# Design review: a minibinder against a Legionella acetyltransferase

The starting design is a 64-residue minibinder that lays one strand along a strand of its target, an acetyltransferase from Legionella (possibly one domain of it). All structures here are modeled, so every effect on binding is a prediction, not a measurement.

Target sequence: MQKIKITFDEQEVNQTAKEIGENLRKFNESKIGPFEFKPFTLYLADEKDNISAGIKGEIFEQVCMVQMAWVTEKERHKGLGQKLFKKLEEVAHNYDCEFIQLDTAQFQAKPFYEKLGYRIVATLPRNFKSYTTYIMRKYLKYT

Starting design: NGFPKSPDGLWLILVMSRSAAKKLVARLEKKLAKSPDPKKERLLERARTVLAETDEPWVAVVVD

In silico complex, binder last:
């Protein structure tokens, strides 16, 4: 007899999530063939390994997904974000990505991404408390 | 020593799986065969070096 469980125990959550993920991967591979998610971080650090800005993301086939992006408050307005995203585009280009995708809340950095050439592809009202989340993409060009 | 110079004392570091790094090497080799690019050549050399120096499942490559 099957029964539905819910757990908030961190160890059990991690163990069950691993099994769920492995089975989902097997199912997906049976439908579309082998594939690989390429998690990465790209960050700026000094010689003491202090991080001043960074991106956590993942490349899957033609998509580069930005999952996290941050610049230390001390270094904001010094162009570190622009430098970081310019290098991200080069990395994504080297993996033959078609576009870079991210989401950002209305209180975060939408104007910054727009200046870098990202455009809104979806709008999710109330996705972060009362705030709207924007899904944005920048398509990469190849010659 | 041979570390790349950084004018502001900051280095750009890309961390990825060993498998992803091998795919980057393969893609860079293919691109460089079609068109020379000094930036891609430096990245290729750095990625090859890191892959040769360690067997760790995750690698860090300094990128320009």
């Amino acid at each position: 007899m099957q029964k539905i469980k819910i757990t908030f125990d961190e160890q059990e959550v991690n163990q069950t999530a691993k099994e769920i993920g492995e089975n989902l991967r097997k199912f997906n591979e049976s439908k579309i063939g082998p594939f690989e998610f390429k998690p990465f971080t790209l960050y700026l650090a000094d010689e003491k390994d202090n991080i001043s800005a960074g991106i956590k993301g993942e490349i899957f086939e033609q998509v580069c997904m930005v999952q996290m992006a941050w610049v230390t408050e001390k270094e904001r307005h010094k162009g570190l974000g622009q430098k970081l995203f310019k290098k991200l585009e080069e990395v994504a280009h080297n993996y033959d990505c078609e576009f870079i995708q991210l989401d950002t809340a209305q209180f975060q950095a939408k104007p910054f991404y727009e200046k870098l050439g990202y455009r809104i592809v979806a709008t999710l009202p109330r996705n972060f408390k009362s705030y709207t989340t924007y899904i944005m993409r920048k398509y990469l060009k190849y010659t | 020593n041979g570390f790349p110079k950084s004018p502001d004392g900051l280095w750009l570091i890309l961390v990825m799986s060993r498998s992803a790094a091998k795919k980057l090497v393969a893609r860079l080799e293919k691109k460089l065969a079609k068109s020379p690019d000094p930036k891609k050549e430096r990245l290729l050399e750095r990625a090859r070096t890191v892959l040769a120096e360690t067997d760790e499942p995750w690698v860090a490559v300094v990128v320009d």

Binder W11, I13 and V15, in strand 1, form backbone hydrogen bonds with target A45, Y43 and T41. Between them, binder L12 rests on target L44, K83 and K87, and binder L14 on target F40, L42 and V91. In the preceding loop, binder D8 forms a salt bridge with target K83. The binder's helix 1 runs past target E36, K38 and N94 to D96, where binder R27 and K31 both form salt bridges.

## Helix 1 and the paired strand

The binder bearing L24->R and K40->V is predicted to underperform the starting design, the initial running best. Arginine lies against target Y95 as leucine does, while valine gives up a faint touch on target N94. Binder L28 and K31 also stop packing on N94, and the D8 salt bridge goes. The helix may be seated less well, though either edit could be responsible.

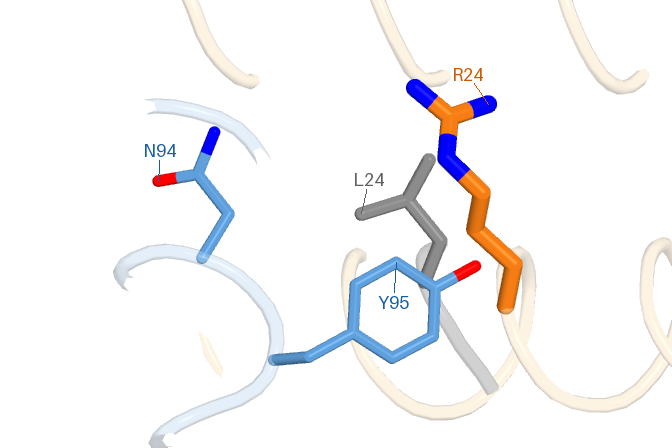
L24->R beside target N94 and Y95, with the old side chain gray, the new one orange and target residues blue. Here and below, any dashes link polar atoms that lie close in one sampled model; only those that persist from model to model count as bonds in the text.

With L14->F and K31->E, predicted affinity falls sharply. The variant has no reliable pose, so only the old contacts offer clues. A rigid ring may not fit where leucine sits among target F40, L42 and V91, and glutamate would replace the salt bridge to target D96 with like charges.

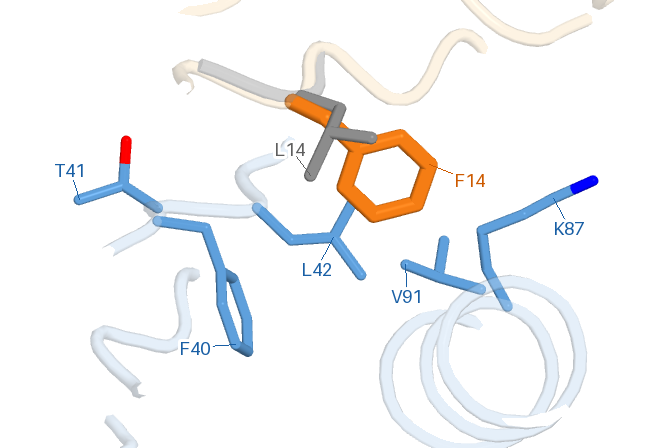
L14->F laid onto the earlier design's pose, with target F40, T41, L42, K87 and V91.

For L10->M with L24->A, the computed verdict is an impaired binder. Methionine trades leucine's contacts with target A45, D46 and L80 for L44. Alanine still meets target Y95, and binder M16 joins it, but binder L28 leaves target N94. Thinner packing at either site could explain the decline.

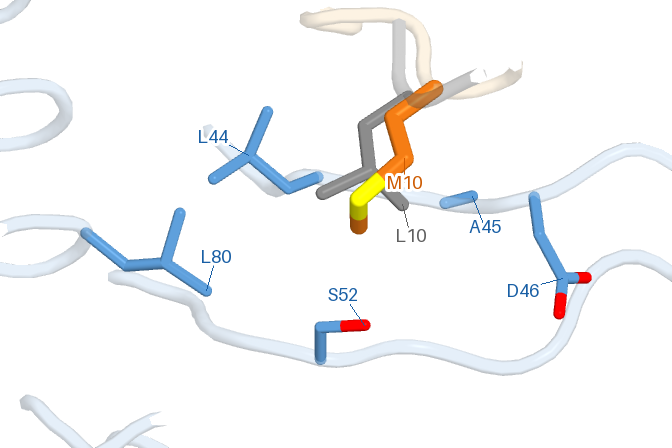
L10->M near target L44, A45, D46, S52 and L80.

As for L12->V with R27->Y, predicted binding suffers badly. The model cannot place this variant with confidence. Valine has less reach than leucine toward target L44, K83 and K87, and tyrosine cannot replace arginine's salt bridge to target D96, so both edits are suspects.

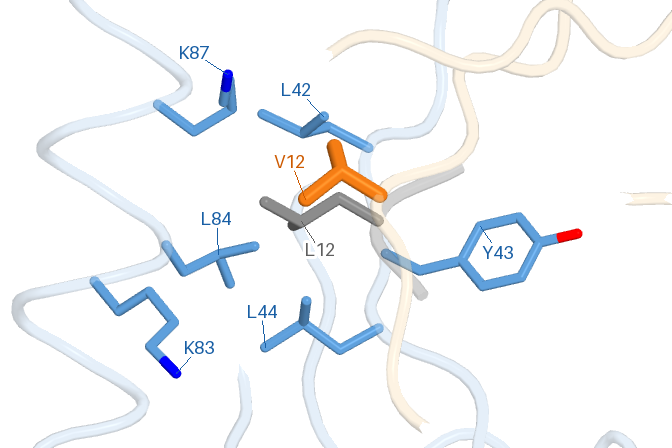
L12->V with target L42, Y43, L44, K83, L84 and K87.

The variant combining L12->M and A60->K is computed to stabilize binding. Methionine keeps leucine's partners and adds target L42 and L84, suggesting that a long, flexible nonpolar chain fills the space between the target's strand and helix more fully. The new lysine only grazes target Y43, although a contribution from it cannot be excluded. Both edits enter the running best.

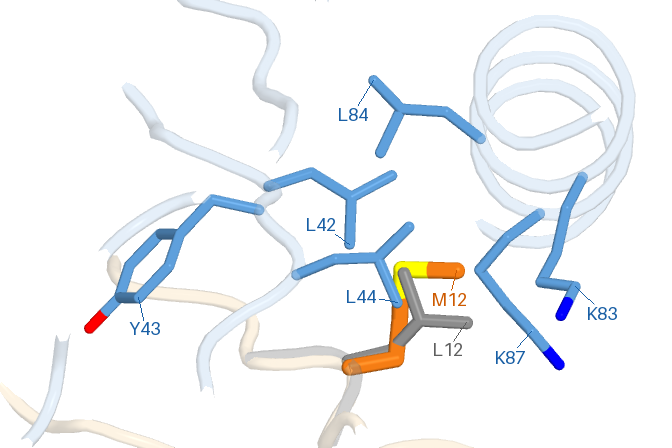
L12->M among target L42, Y43, L44, K83, L84 and K87.

The binder bearing I13->S and K23->H is predicted to fall far short of the running best. No dependable pose emerges. Serine could keep the backbone pairing with target Y43, but it favors strands less than isoleucine and offers the ring little surface. Histidine, mostly uncharged, would probably give up lysine's salt bridge to target E36.

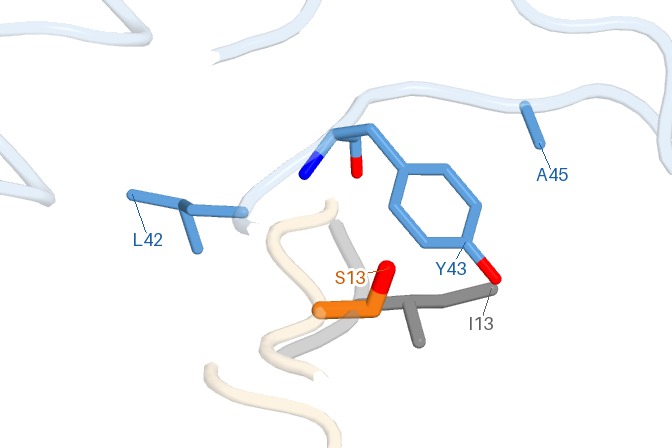
I13->S laid onto the earlier design's pose, with target L42, Y43 and A45.

## The contacts along target K83 to D96

With M12->D and K39->M, modeled affinity drops steeply. Of methionine's partners, aspartate keeps only target K87, and the salt bridge from binder D8 to target K83 disappears. Replacing binder K39 removes a close like charge with target K87 but sacrifices a salt bridge to target E90. A short, charged group probably suits the leucine-lined site at position 12 poorly, even with lysines nearby.

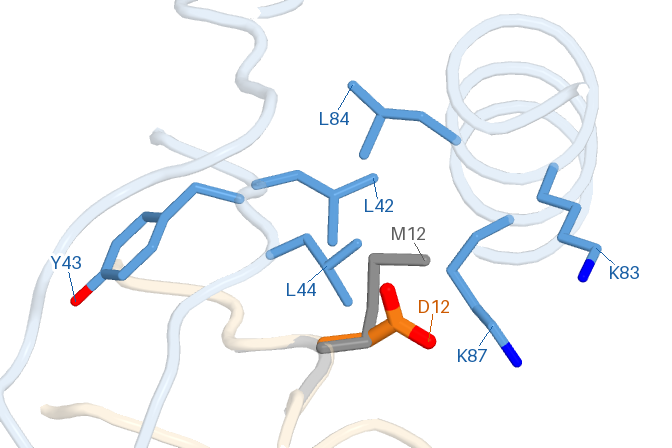
M12->D facing target L42, Y43, L44, K83, L84 and K87.

For A21->G with K31->F, the prediction is a weaker binder. Glycine, like alanine, only brushes target Y95, but it tends to destabilize helices. Phenylalanine moves onto target H93, abandoning lysine's contact with N94 and salt bridge to D96. Binder L24 and K40 pick up target N94, while binder L28 loses it and R27 loses its hydrogen bond to the target Y95 backbone. The new contacts apparently do not compensate.

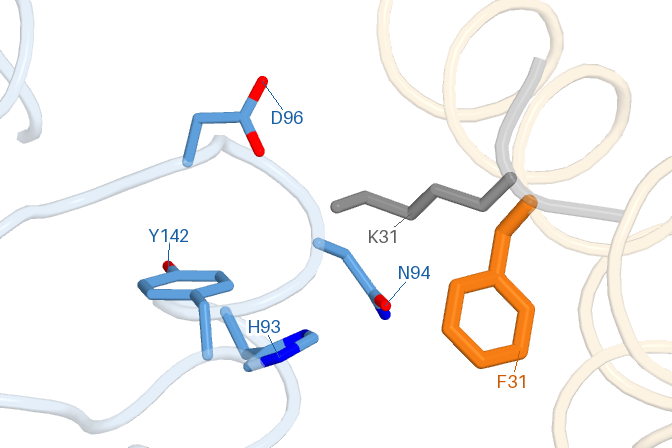
K31->F near target H93, N94, D96 and Y142.

Turning to D8->R with L10->Y, predicted binding is essentially unaffected. Arginine puts a like charge beside target K83 in place of a salt bridge. Tyrosine hydrogen-bonds to that lysine and keeps target L44, but lets go of A45, D46 and L80. The effects may offset each other, or the D8 salt bridge may matter little. Neither edit is kept.

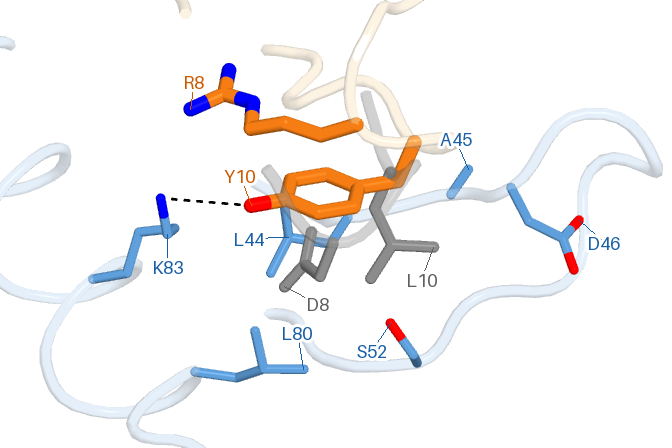
L10->Y and D8->R with target L44, A45, D46, S52, L80 and K83.

## Strand 1 and the patch around target K38

The variant combining W11->N and S17->T is modeled as favorable for binding. Asparagine keeps the backbone hydrogen bond to target A45, the only steady contact tryptophan makes in the running best. Threonine packs against target P39, which serine only skims. Its extra methyl group and preference for strands may help, but the two edits are not separated. Both are carried forward.

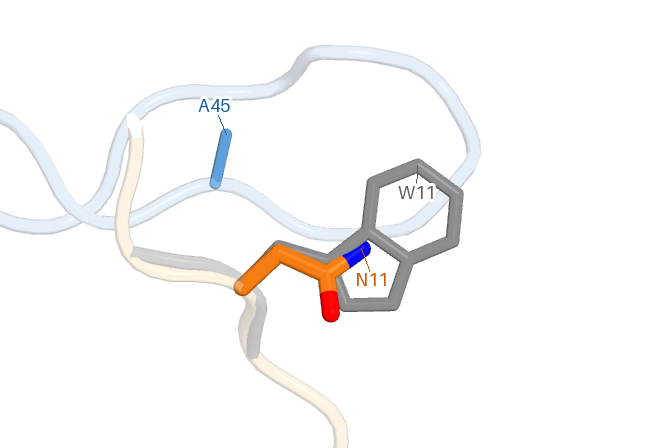
W11->N opposite target A45.

The binder bearing M12->I and K23->E is predicted to perform like the running best. Isoleucine holds methionine's contacts except target L84. Glutamate exchanges lysine's salt bridge to target E36 for one to K38, previously a like-charged neighbor, and also lies against target Y95. A small loss may balance a small gain, or both edits may be neutral. The running best stands.

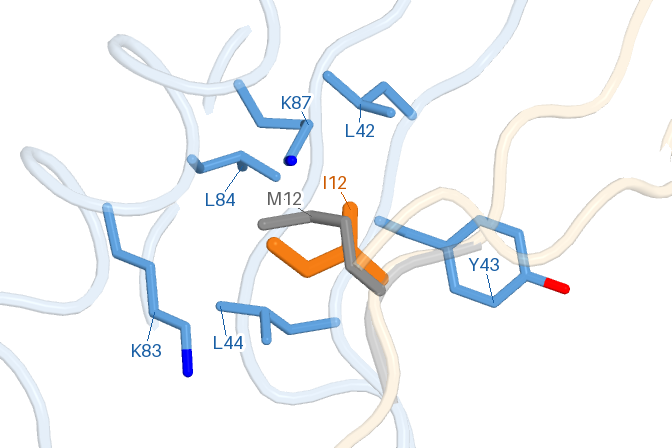
M12->I among target L42, Y43, L44, K83, L84 and K87.

With M12->V and D64->H, computed affinity decreases. Valine retains target L42, L44 and K87 but reaches neither K83 nor L84. Histidine loses the backbone hydrogen bond to target K87, which binder V63 takes over. That handover also occurs in the neutral isoleucine variant, so underfilling at position 12 is a plausible cause, though losing the terminal aspartate's charge may count too.

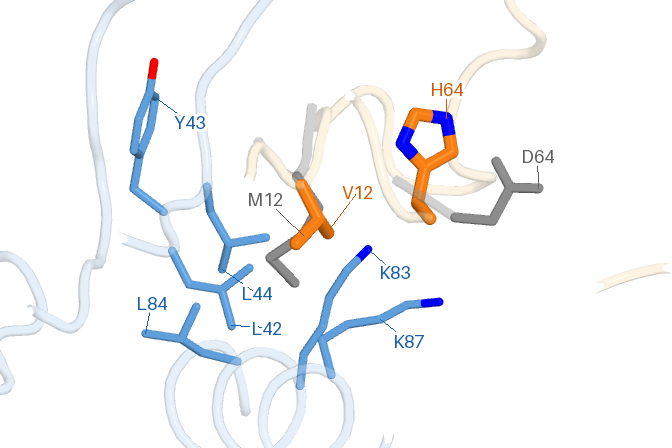
M12->V and D64->H with target L42, Y43, L44, K83, L84 and K87.

For K23->W with D64->Y, the modeled verdict is impaired binding. Tryptophan covers target K38 and Y95, as glutamate does, but forms no salt bridge. Tyrosine preserves the backbone hydrogen bond to target K87. Along the helix, binder R27 comes off target Y95 and binder K31 shifts from target N94 to the H93 backbone. The bulky ring may be displacing the helix, although the aspartate at 64 is again missing.

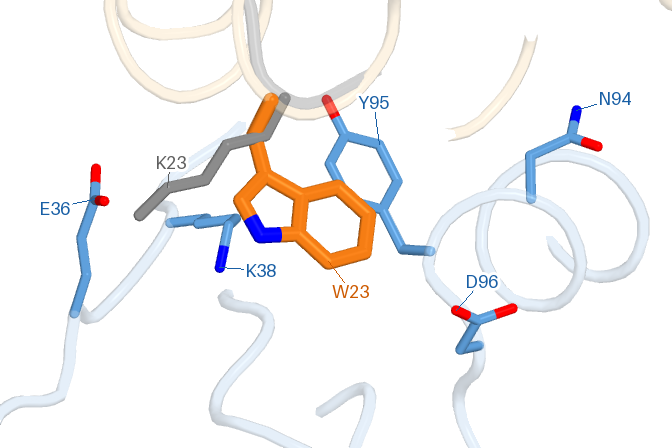
K23->W beside target E36, K38, N94, Y95 and D96.

In the case of R27->K with W58->V, predicted binding holds about level. Lysine reproduces arginine's packing on target Y95 and salt bridge to D96, suggesting that either long cation serves. Valine loses tryptophan's contact with target P39, and binder K23 moves from target E36 to Y95, at no evident net cost. Neither edit is retained.

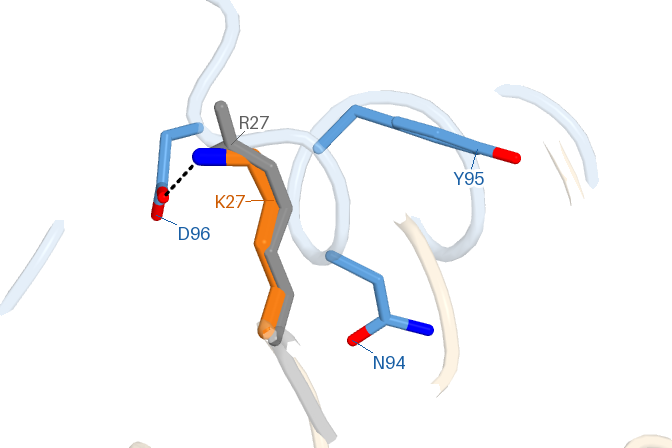
R27->K beside target N94, Y95 and D96.

## The leucine-lined site and its rim

The variant combining M12->D and R27->K is predicted to destabilize binding severely. Lysine again keeps target Y95 and D96, whereas aspartate makes only glancing contact with target L42, Y43, L44 and K87. Binder S6 also loses a hydrogen bond to target K83. Since R27->K is tolerated in the preceding variant, aspartate is the likely cause: it gives up nonpolar packing and is costly to pull out of water.

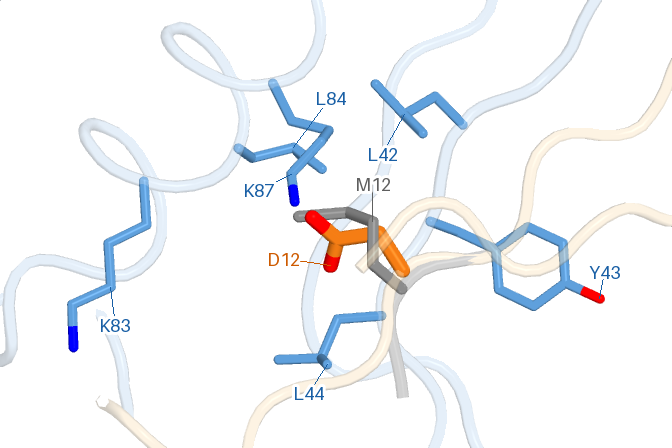
M12->D against target L42, Y43, L44, K83, L84 and K87.

The binder bearing L14->Q and K31->L is expected to bind less well than the running best. Polar glutamine keeps target V91 but loses F40 and L42. Leucine at 31 scarcely reaches target N94 and cannot form the salt bridge to D96. The helix contacts rearrange as well, with binder L28 leaving target N94. Lost packing and lost charge pairing may both contribute.

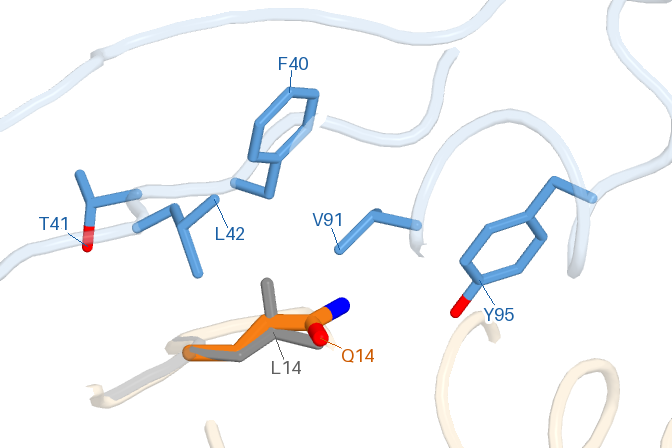
L14->Q near target F40, T41, L42, V91 and Y95.

With L10->R and K23->E, predicted affinity increases. Arginine gives up target L80 but still lies along L44, A45 and D46, and adds a hydrogen bond to target S52 and a salt bridge to E75. Glutamate again pairs with target K38 and packs on Y95, despite the like charge of E36 nearby. The earlier K23->E variant is neutral, so arginine may supply much of the gain, but it is never tested alone. Both edits join the running best.

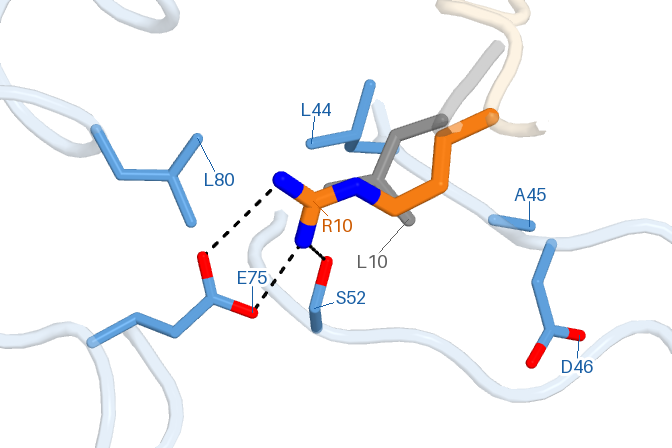
L10->R with target L44, A45, D46, S52, E75 and L80.

Regarding A21->R with R27->E, modeled binding suffers heavily. Arginine at 21 makes no more of target Y95 than alanine does. Glutamate at 27 loses the packing on Y95 and sets a negative charge beside target D96. Binder E23 and L28 also come away from target Y95 and N94, respectively. Charge reversal at 27 is the most plausible explanation, given that lysine is tolerated there.

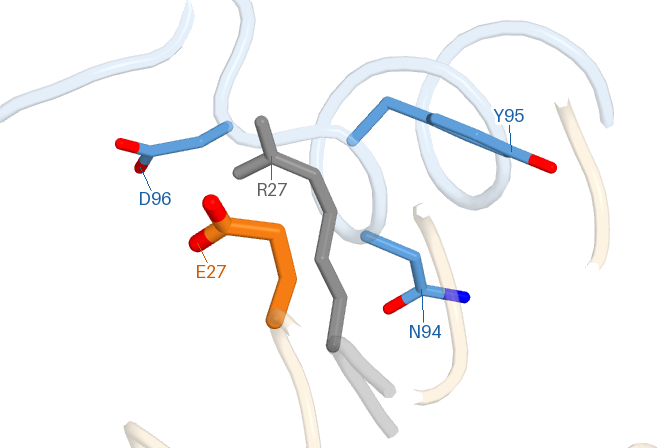
R27->E beside target N94, Y95 and D96.

## The whole interface

The best design overall carries L10->R, W11->N, L12->M, S17->T, K23->E and A60->K. It is predicted to bind far better than the start, and its interface is modeled with confidence.

Final design: NGFPKSPDGRNMILVMTRSAAKELVARLEKKLAKSPDPKKERLLERARTVLAETDEPWVKVVVD

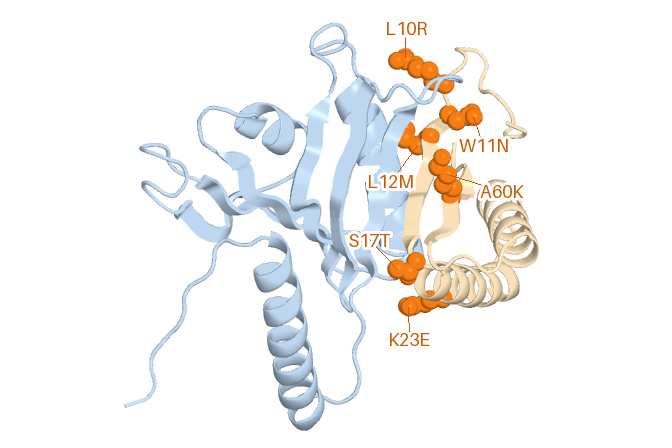
The final complex, with the target pale blue, the binder pale orange and side chains that differ from the start as orange spheres.

## What the target wants

Because the edits come in pairs, preferences at single positions are inferences. The predictions favor a binder strand paired through positions 11, 13 and 15 with target A45, Y43 and T41, with nonpolar side chains carrying the center. Position 12 does best with methionine, which reaches target L84. Isoleucine appears workable, while variants with valine fare worse and those with aspartate far worse. Isoleucine at 13 and leucine at 14 are worth keeping, since variants with serine at 13, or phenylalanine or glutamine at 14, all decline.

Around that center, the predictions favor complementary charges. Arginine at binder position 10 reaches target S52 and E75, and glutamate at 23 pairs with target K38. Arginine or lysine at 27 and lysine at 31 suit target D96, and acids at either position are best avoided. Leucines at binder 24 and 28 cover target Y95 and N94, and every variant seen to lose the L28 contact is predicted to bind worse. Threonine at 17 offers packing on target P39, while the tryptophans at 11 and 58 appear dispensable.